Engineer: The target is Bacillus phosphoribosylaminoimidazole synthetase: MKVICINNKCNQFSDKRLKQGYTHDMILNLEVRKEYVVYGMSLSNGELDYQLLGENENMPSWYPAELFNVSDPLQPLEWYFADHRHIKETTIDYIWGYKELALEDSHAFGLIEREKKDMEIFLKRKAEIDEFMEL

The starting design is a 90-residue minibinder: SNVNVRLRPREDNGRPLTDVFIDVTPGDTAEDIADELDEILEEEEGSLLVIMYLPMGDDELTDVAQAAFRRFMDRNPAAERTVQVRFIFR

Structure prediction before any mutation:
């Protein structure tokens, strides 16, 4: 799946988004009109995020889906869905993505913590997904 | 200060980036967290990714963290282009 950034400003964010750490004065590390490969999706308290690499990132972050339009709706062949409401380390309710992102309870948090194992898993799956999306 | 901070310097596409992990705990104040962020911003090259860990359901500590980051950004208006923050509840 690919998305195009339509807005990189937080000035119209809801109170829910502000509680996630955004401020109205922030400009996110995204380029408007640039296409991004999506490696996963999450739903947290009714808010949808895309997992992608923003500008100057080598590890992914969660970005508000409202900042994008879908440009390529084709999902990778081996995307999984999981209920993450039992995981205390994150606020993710539901997650979609590559195998470890959805099915390994520790992987999403390990990426936030920059755990070596989880970073290596991401780089492997990124390469597979990037190759698939180039077809 | 008694703010629990961990720094992880790295490079992103040849540019300096520092991951800043803050475990927000009872007794932390918005001023102390903001002062720590000011020191980090002065000492570190490049961009900051600030990750604040908060206990689930603690509205008081969440308010402290939000106030801290707002004070930091008000003191450092140029930081809006180089600093990102995430709140992680656990």

How does it sit?

Analyst: All structures and binding outcomes here are computed from models, not measured. On the binder's first strand, Arg6 forms a salt bridge with target Glu113, and Arg8 hydrogen-bonds to the backbone there. Binder Phe21, Tyr53 and Ile88 gather around target Ile112, Glu113 and Arg114, while binder Phe87 rests on target Gly21.

Engineer: What do Arg10→Phe, in the binder's first strand, and Met56→Lys, in a loop, do?

Analyst: They are predicted to improve binding greatly, and this becomes the working design. Arg10 hydrogen-bonds to target Asn58 but sits near the similarly positive Arg114, whereas Phe10 nestles against target Met59, Arg114 and Met119. Lys56 trades contact with target Thr91 for a hydrogen bond to Thr90's backbone. Replacing repulsion with nonpolar packing plausibly helps, though this trial isolates neither mutation.

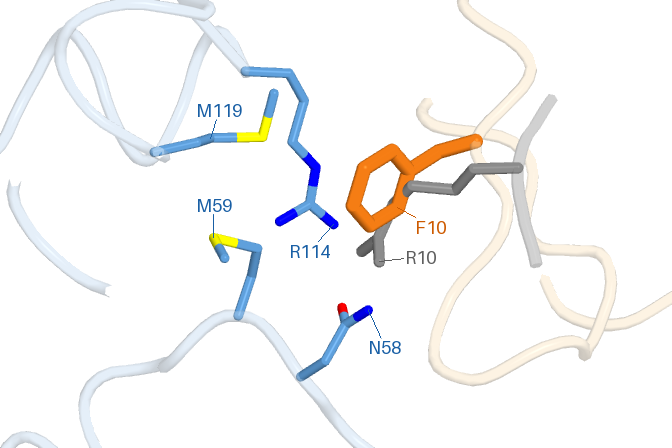
Arg10→Phe, with the old side chain gray, the new one orange, and target Asn58, Met59, Arg114 and Met119 blue. Here and below, any dashes link polar atoms that lie close in one sampled model; the text goes by what most predictions agree on, which may be fewer bonds.

Engineer: And Asp74→Ala, in the second helix?

Analyst: It is predicted to be harmless, with no real gain, so the working design stays. Alanine removes a negative charge near target Asp25 but makes no lasting contact.

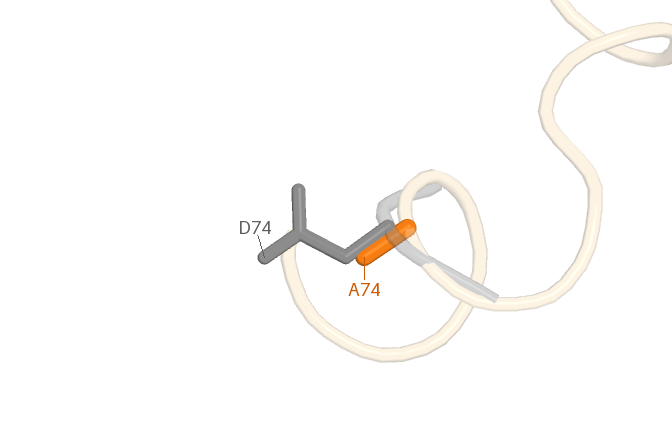
Asp74→Ala, with no target residue near enough to draw.

Engineer: What about Phe10→Val?

Analyst: That is predicted to weaken binding, so Phe10 remains. Valine still meets target Arg114 but loses both methionines, probably because it is too short.

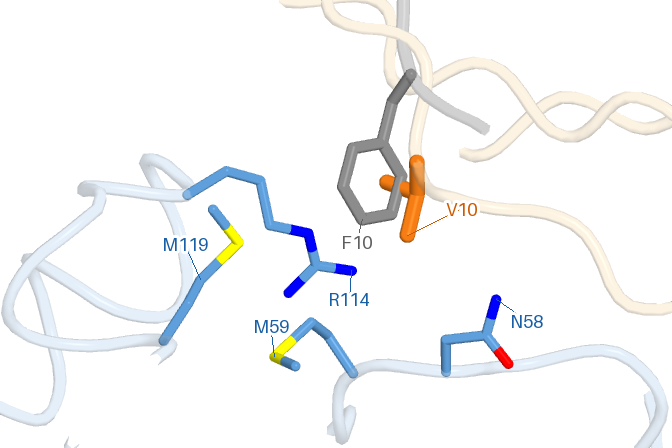
Phe10→Val beside target Met59, Arg114 and Met119.

Engineer: How do the strand mutations Arg15→Glu, Tyr53→Trp and Phe87→Ile fare?

Analyst: They are predicted to impair binding severely and are dropped. In the working design, Arg15 meets target Asn56, Tyr53 hydrogen-bonds to target Glu113, and Phe87 lies along target Lys19 to Gly21. The variant cannot be placed reliably, so there are no new contacts to explain the loss.

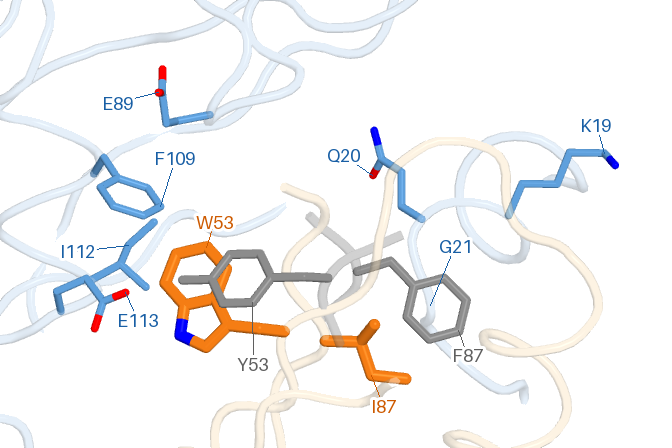
Tyr53→Trp and Phe87→Ile, with target residues including Lys19, Gly21, Phe109 and Glu113.

Engineer: And Lys56→Arg, in the loop?

Analyst: Predicted binding is essentially unchanged, and Lys56 stays. Arginine hydrogen-bonds to the target backbone at Ile87 and Lys88 as well as Thr90, so extra bonds need not bring a benefit.

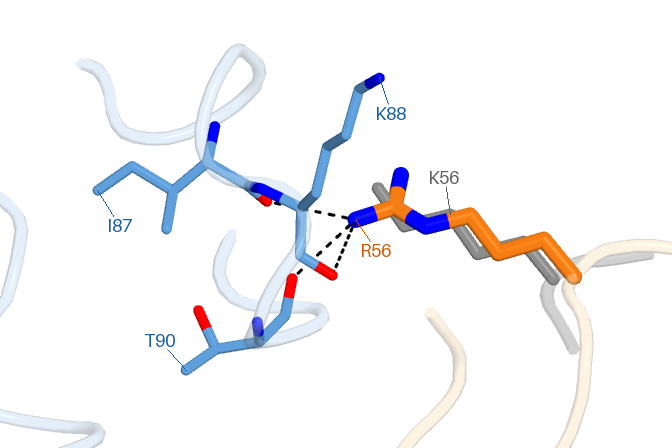
Lys56→Arg near target Ile87, Lys88 and Thr90.

Engineer: Suppose Asp74→Ala comes with Leu49→Ser, in the third strand, and Glu80→Ser, in a loop?

Analyst: The set is predicted to strengthen binding, and all three enter the working design. Glu80 only grazes target Asp25 to Ile27, while Ser80 makes a backbone-to-backbone hydrogen bond with Ile27, which binder Arg81 now also touches. Ser49 and Ala74 have no stable target contact. Less negative charge near Asp25 may let the loop settle, but no single mutation can be credited.

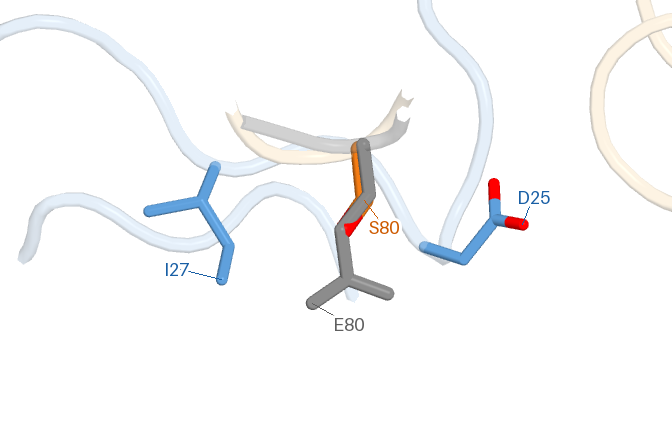
Glu80→Ser beside target Asp25 and Ile27.

Engineer: What comes of Asp12→Pro, in the first strand, with Arg15→Ala and Lys56→Val?

Analyst: They are predicted to be very harmful, and none is kept. Pro12 loses aspartate's hydrogen bond to the backbone of target Asn58, Ala15 hardly reaches target Asn56, and Val56 gives up already faint contacts. Proline might also distort the strand.

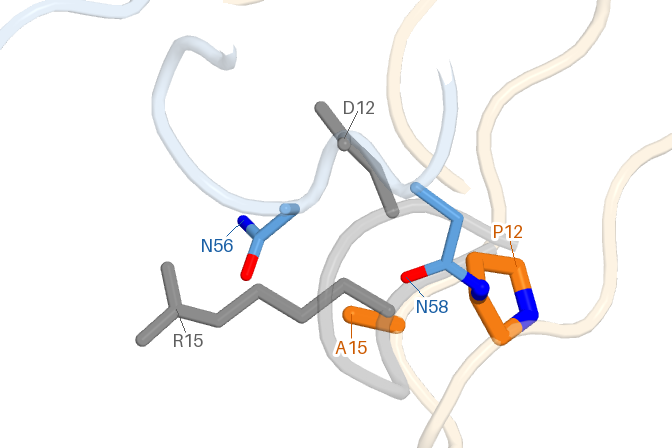
Asp12→Pro and Arg15→Ala near target Asn56 and Asn58, with the old binder overlaid on the new pose.

Engineer: And Arg15→Phe and Lys56→Leu, with Met73→Phe in the second helix?

Analyst: This trial is predicted to weaken binding sharply and is set aside. Phe15 still meets target Asn56, Leu56 skims target Thr91, and position 73 shifts from target Asp25 to Thr23 and Met26. Binder Asn13 and Gln66 lose contacts, but that does not clearly explain so large a drop.

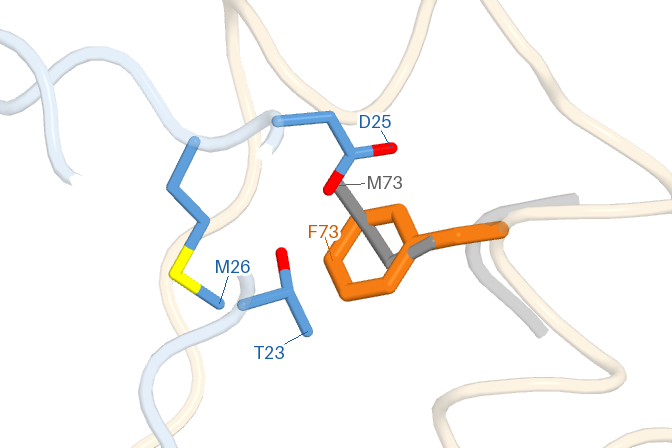
Met73→Phe with target Thr23, Asp25 and Met26.

Engineer: How about Glu11→Lys and Asp12→Thr, neighbors in the first strand?

Analyst: The pair is predicted to impair binding, so neither stays. Lys11 has no steady partner, and position 12's hydrogen bond moves along the target backbone from Asn58 to Asn56. Binder Phe10 also loses target Met119, suggesting that the strand shifts.

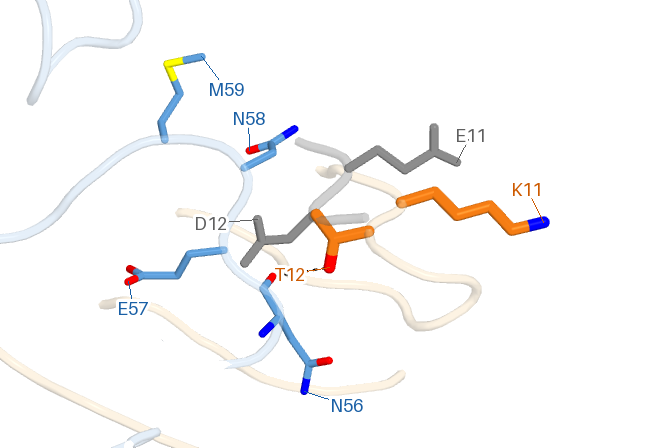
Glu11→Lys and Asp12→Thr alongside target Asn56 to Met59.

Engineer: What does Phe10→His do?

Analyst: It is predicted to be highly harmful, and Phe10 is retained. Histidine holds none of phenylalanine's contacts, and binder Phe21 and Ile88 come off target Ile112. Its smaller, more polar ring seems ill suited to the methionines.

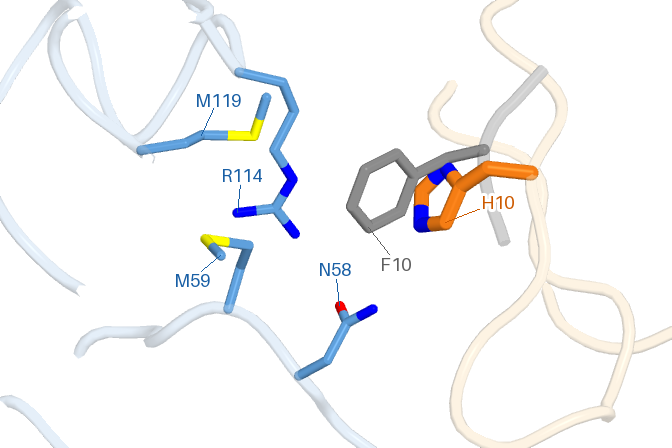
Phe10→His with target Met59, Arg114 and Met119.

Engineer: And Glu11→Val, Phe21→Tyr and Phe87→Tyr, all in strands?

Analyst: Together they are predicted to weaken binding greatly and are discarded. Val11, like glutamate, only brushes target Asn58. Tyr21 adds a hydrogen bond to the backbone of target Ile112, but Tyr87 loses target Lys19 and the backbone pairing with Gln20, and binder Phe10 loses target Met59. Those losses may outweigh the new bonds.

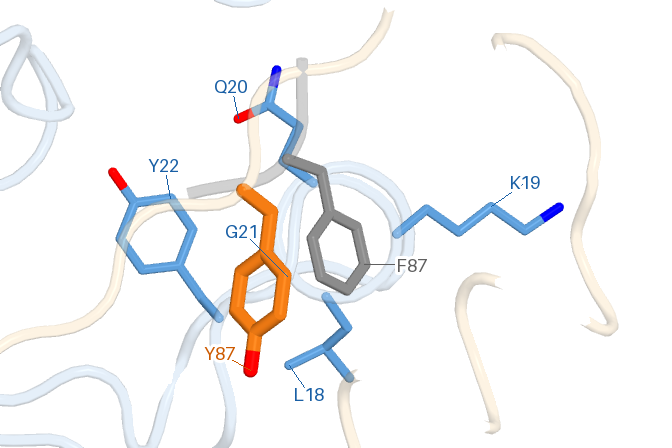
Phe87→Tyr along target Leu18 to Tyr22.

Engineer: What about Arg6→Gly and Glu11→Ile, with Arg90→Gln at the binder's C-terminus?

Analyst: They are predicted to be harmful, so the working design stands. Gly6 forfeits the salt bridge to target Glu113, Ile11 makes no lasting contact, and Gln90 still meets target Glu89. The lost bridge is a plausible cause, though it is not isolated.

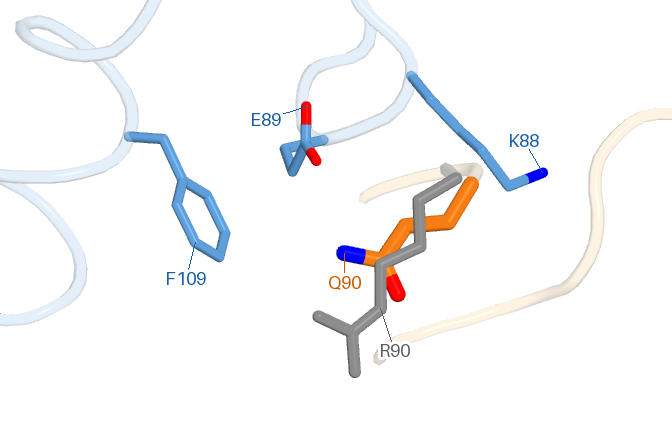
Arg90→Gln near target Lys88, Glu89 and Phe109.

Engineer: And Met73→Trp alone?

Analyst: Tryptophan is predicted to impair binding and is not kept. It leaves target Asp25 for Thr23 and Met26, while binder Phe69 loses both of those and binder Ser80 loses its backbone bond. A bulky ring may fit here less easily than flexible methionine.

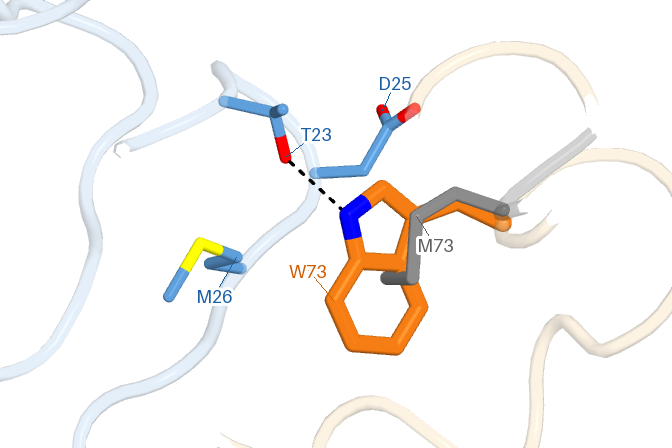
Met73→Trp beside target Thr23, Asp25 and Met26.

Engineer: What happens with Phe69→Ala, in the same helix?

Analyst: It is predicted to be helpful and joins the working design. Phe69 covers target Thr23 and Met26, whereas alanine just brushes Gly21 and Thr23. Binder Met73 takes over the ring's contacts, so removing bulk may let the helix sit more comfortably.

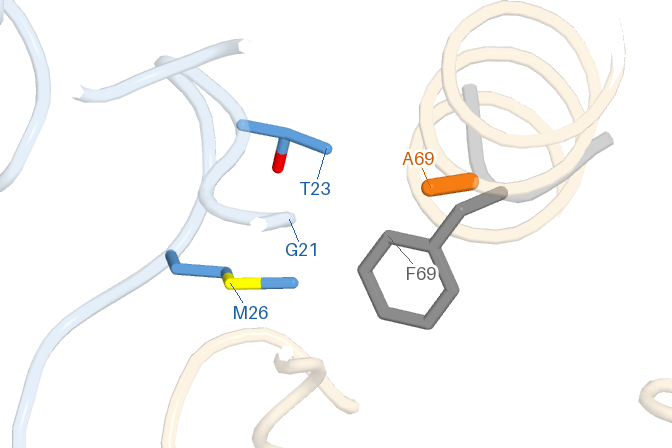
Phe69→Ala with target Gly21, Thr23 and Met26.

Engineer: And Arg90→Tyr?

Analyst: It is predicted to be neutral, so Arg90 stays. Contact with target Glu89 becomes lighter, while binder Arg15 gains a salt bridge to target Glu57, perhaps offsetting that.

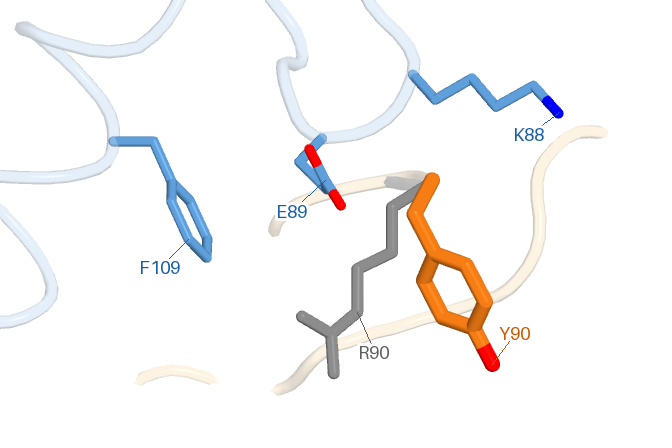
Arg90→Tyr near target Lys88, Glu89 and Phe109.

Engineer: How does Phe10→Ser fare with Val85→Phe, in the fourth strand?

Analyst: The pair is predicted to impair binding heavily and is dropped. Ser10 keeps only a glancing contact with target Arg114, and position 85 moves from target Gly21 to Met26. Losing Phe10 probably matters, although Phe85 may contribute.

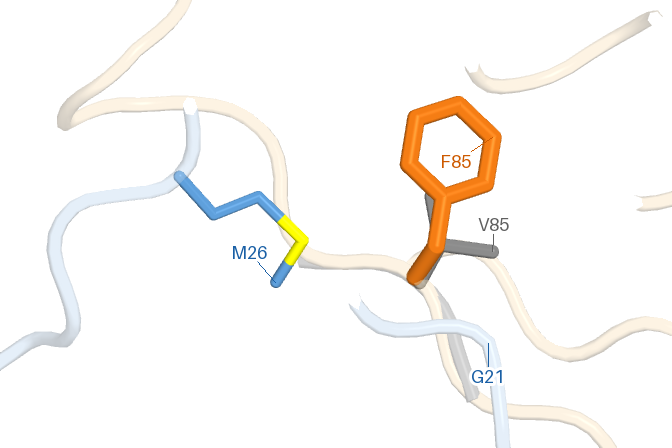
Val85→Phe with target Gly21 and Met26.

Engineer: And Phe10→Asn?

Analyst: Asparagine is predicted to weaken binding greatly, so Phe10 stays. It scarcely reaches target Arg114 and misses both methionines, consistent with this patch needing a large nonpolar group.

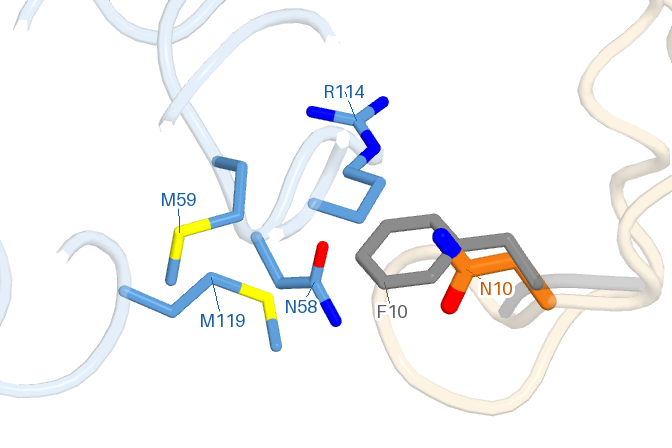
Phe10→Asn beside target Met59, Arg114 and Met119.

Engineer: Which design comes out best?

Analyst: The one carrying Arg10→Phe, Leu49→Ser, Met56→Lys, Phe69→Ala, Asp74→Ala and Glu80→Ser. It is predicted to bind far better than the start, with a confidently modeled interface.

Its sequence is: SNVNVRLRPFEDNGRPLTDVFIDVTPGDTAEDIADELDEILEEEEGSLSVIMYLPKGDDELTDVAQAAARRFMARNPAASRTVQVRFIFR

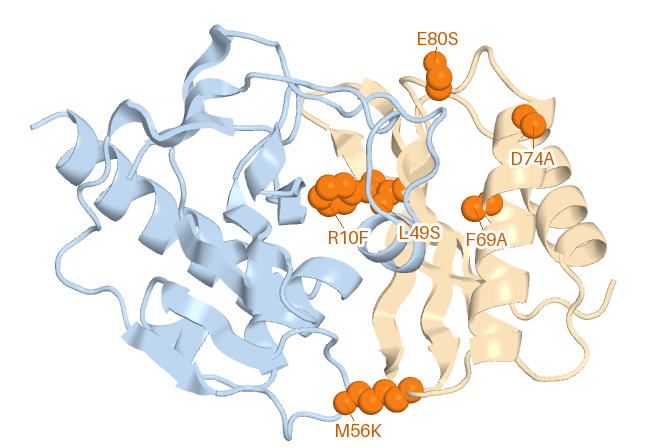
The final complex, with the target pale blue, the binder pale orange, and side chains that differ from the start as orange spheres.

Engineer: What does this target want from a binder?

Analyst: Most clearly, the predictions favor a large nonpolar ring at binder position 10, against target Met59, Arg114 and Met119. Smaller or polar replacements there do worse. In the second helix, they favor a small residue at 69 beside flexible Met73, with bulky rings best avoided at both.

The remaining evidence comes from grouped mutations and is less certain. It favors keeping the binder's positive Arg6 and hydrogen-bonding Tyr53 at target Glu113, its nonpolar Phe21 on target Ile112, its Phe87 along target Lys19 to Gly21, and its Asp12 and Arg15 by the target's Asn56 loop. Small, uncharged Ser80 appears to suit backbone pairing with target Ile27. Extra hydrogen bonds alone do not ensure better predicted binding, and changes that disturb these contacts are best avoided.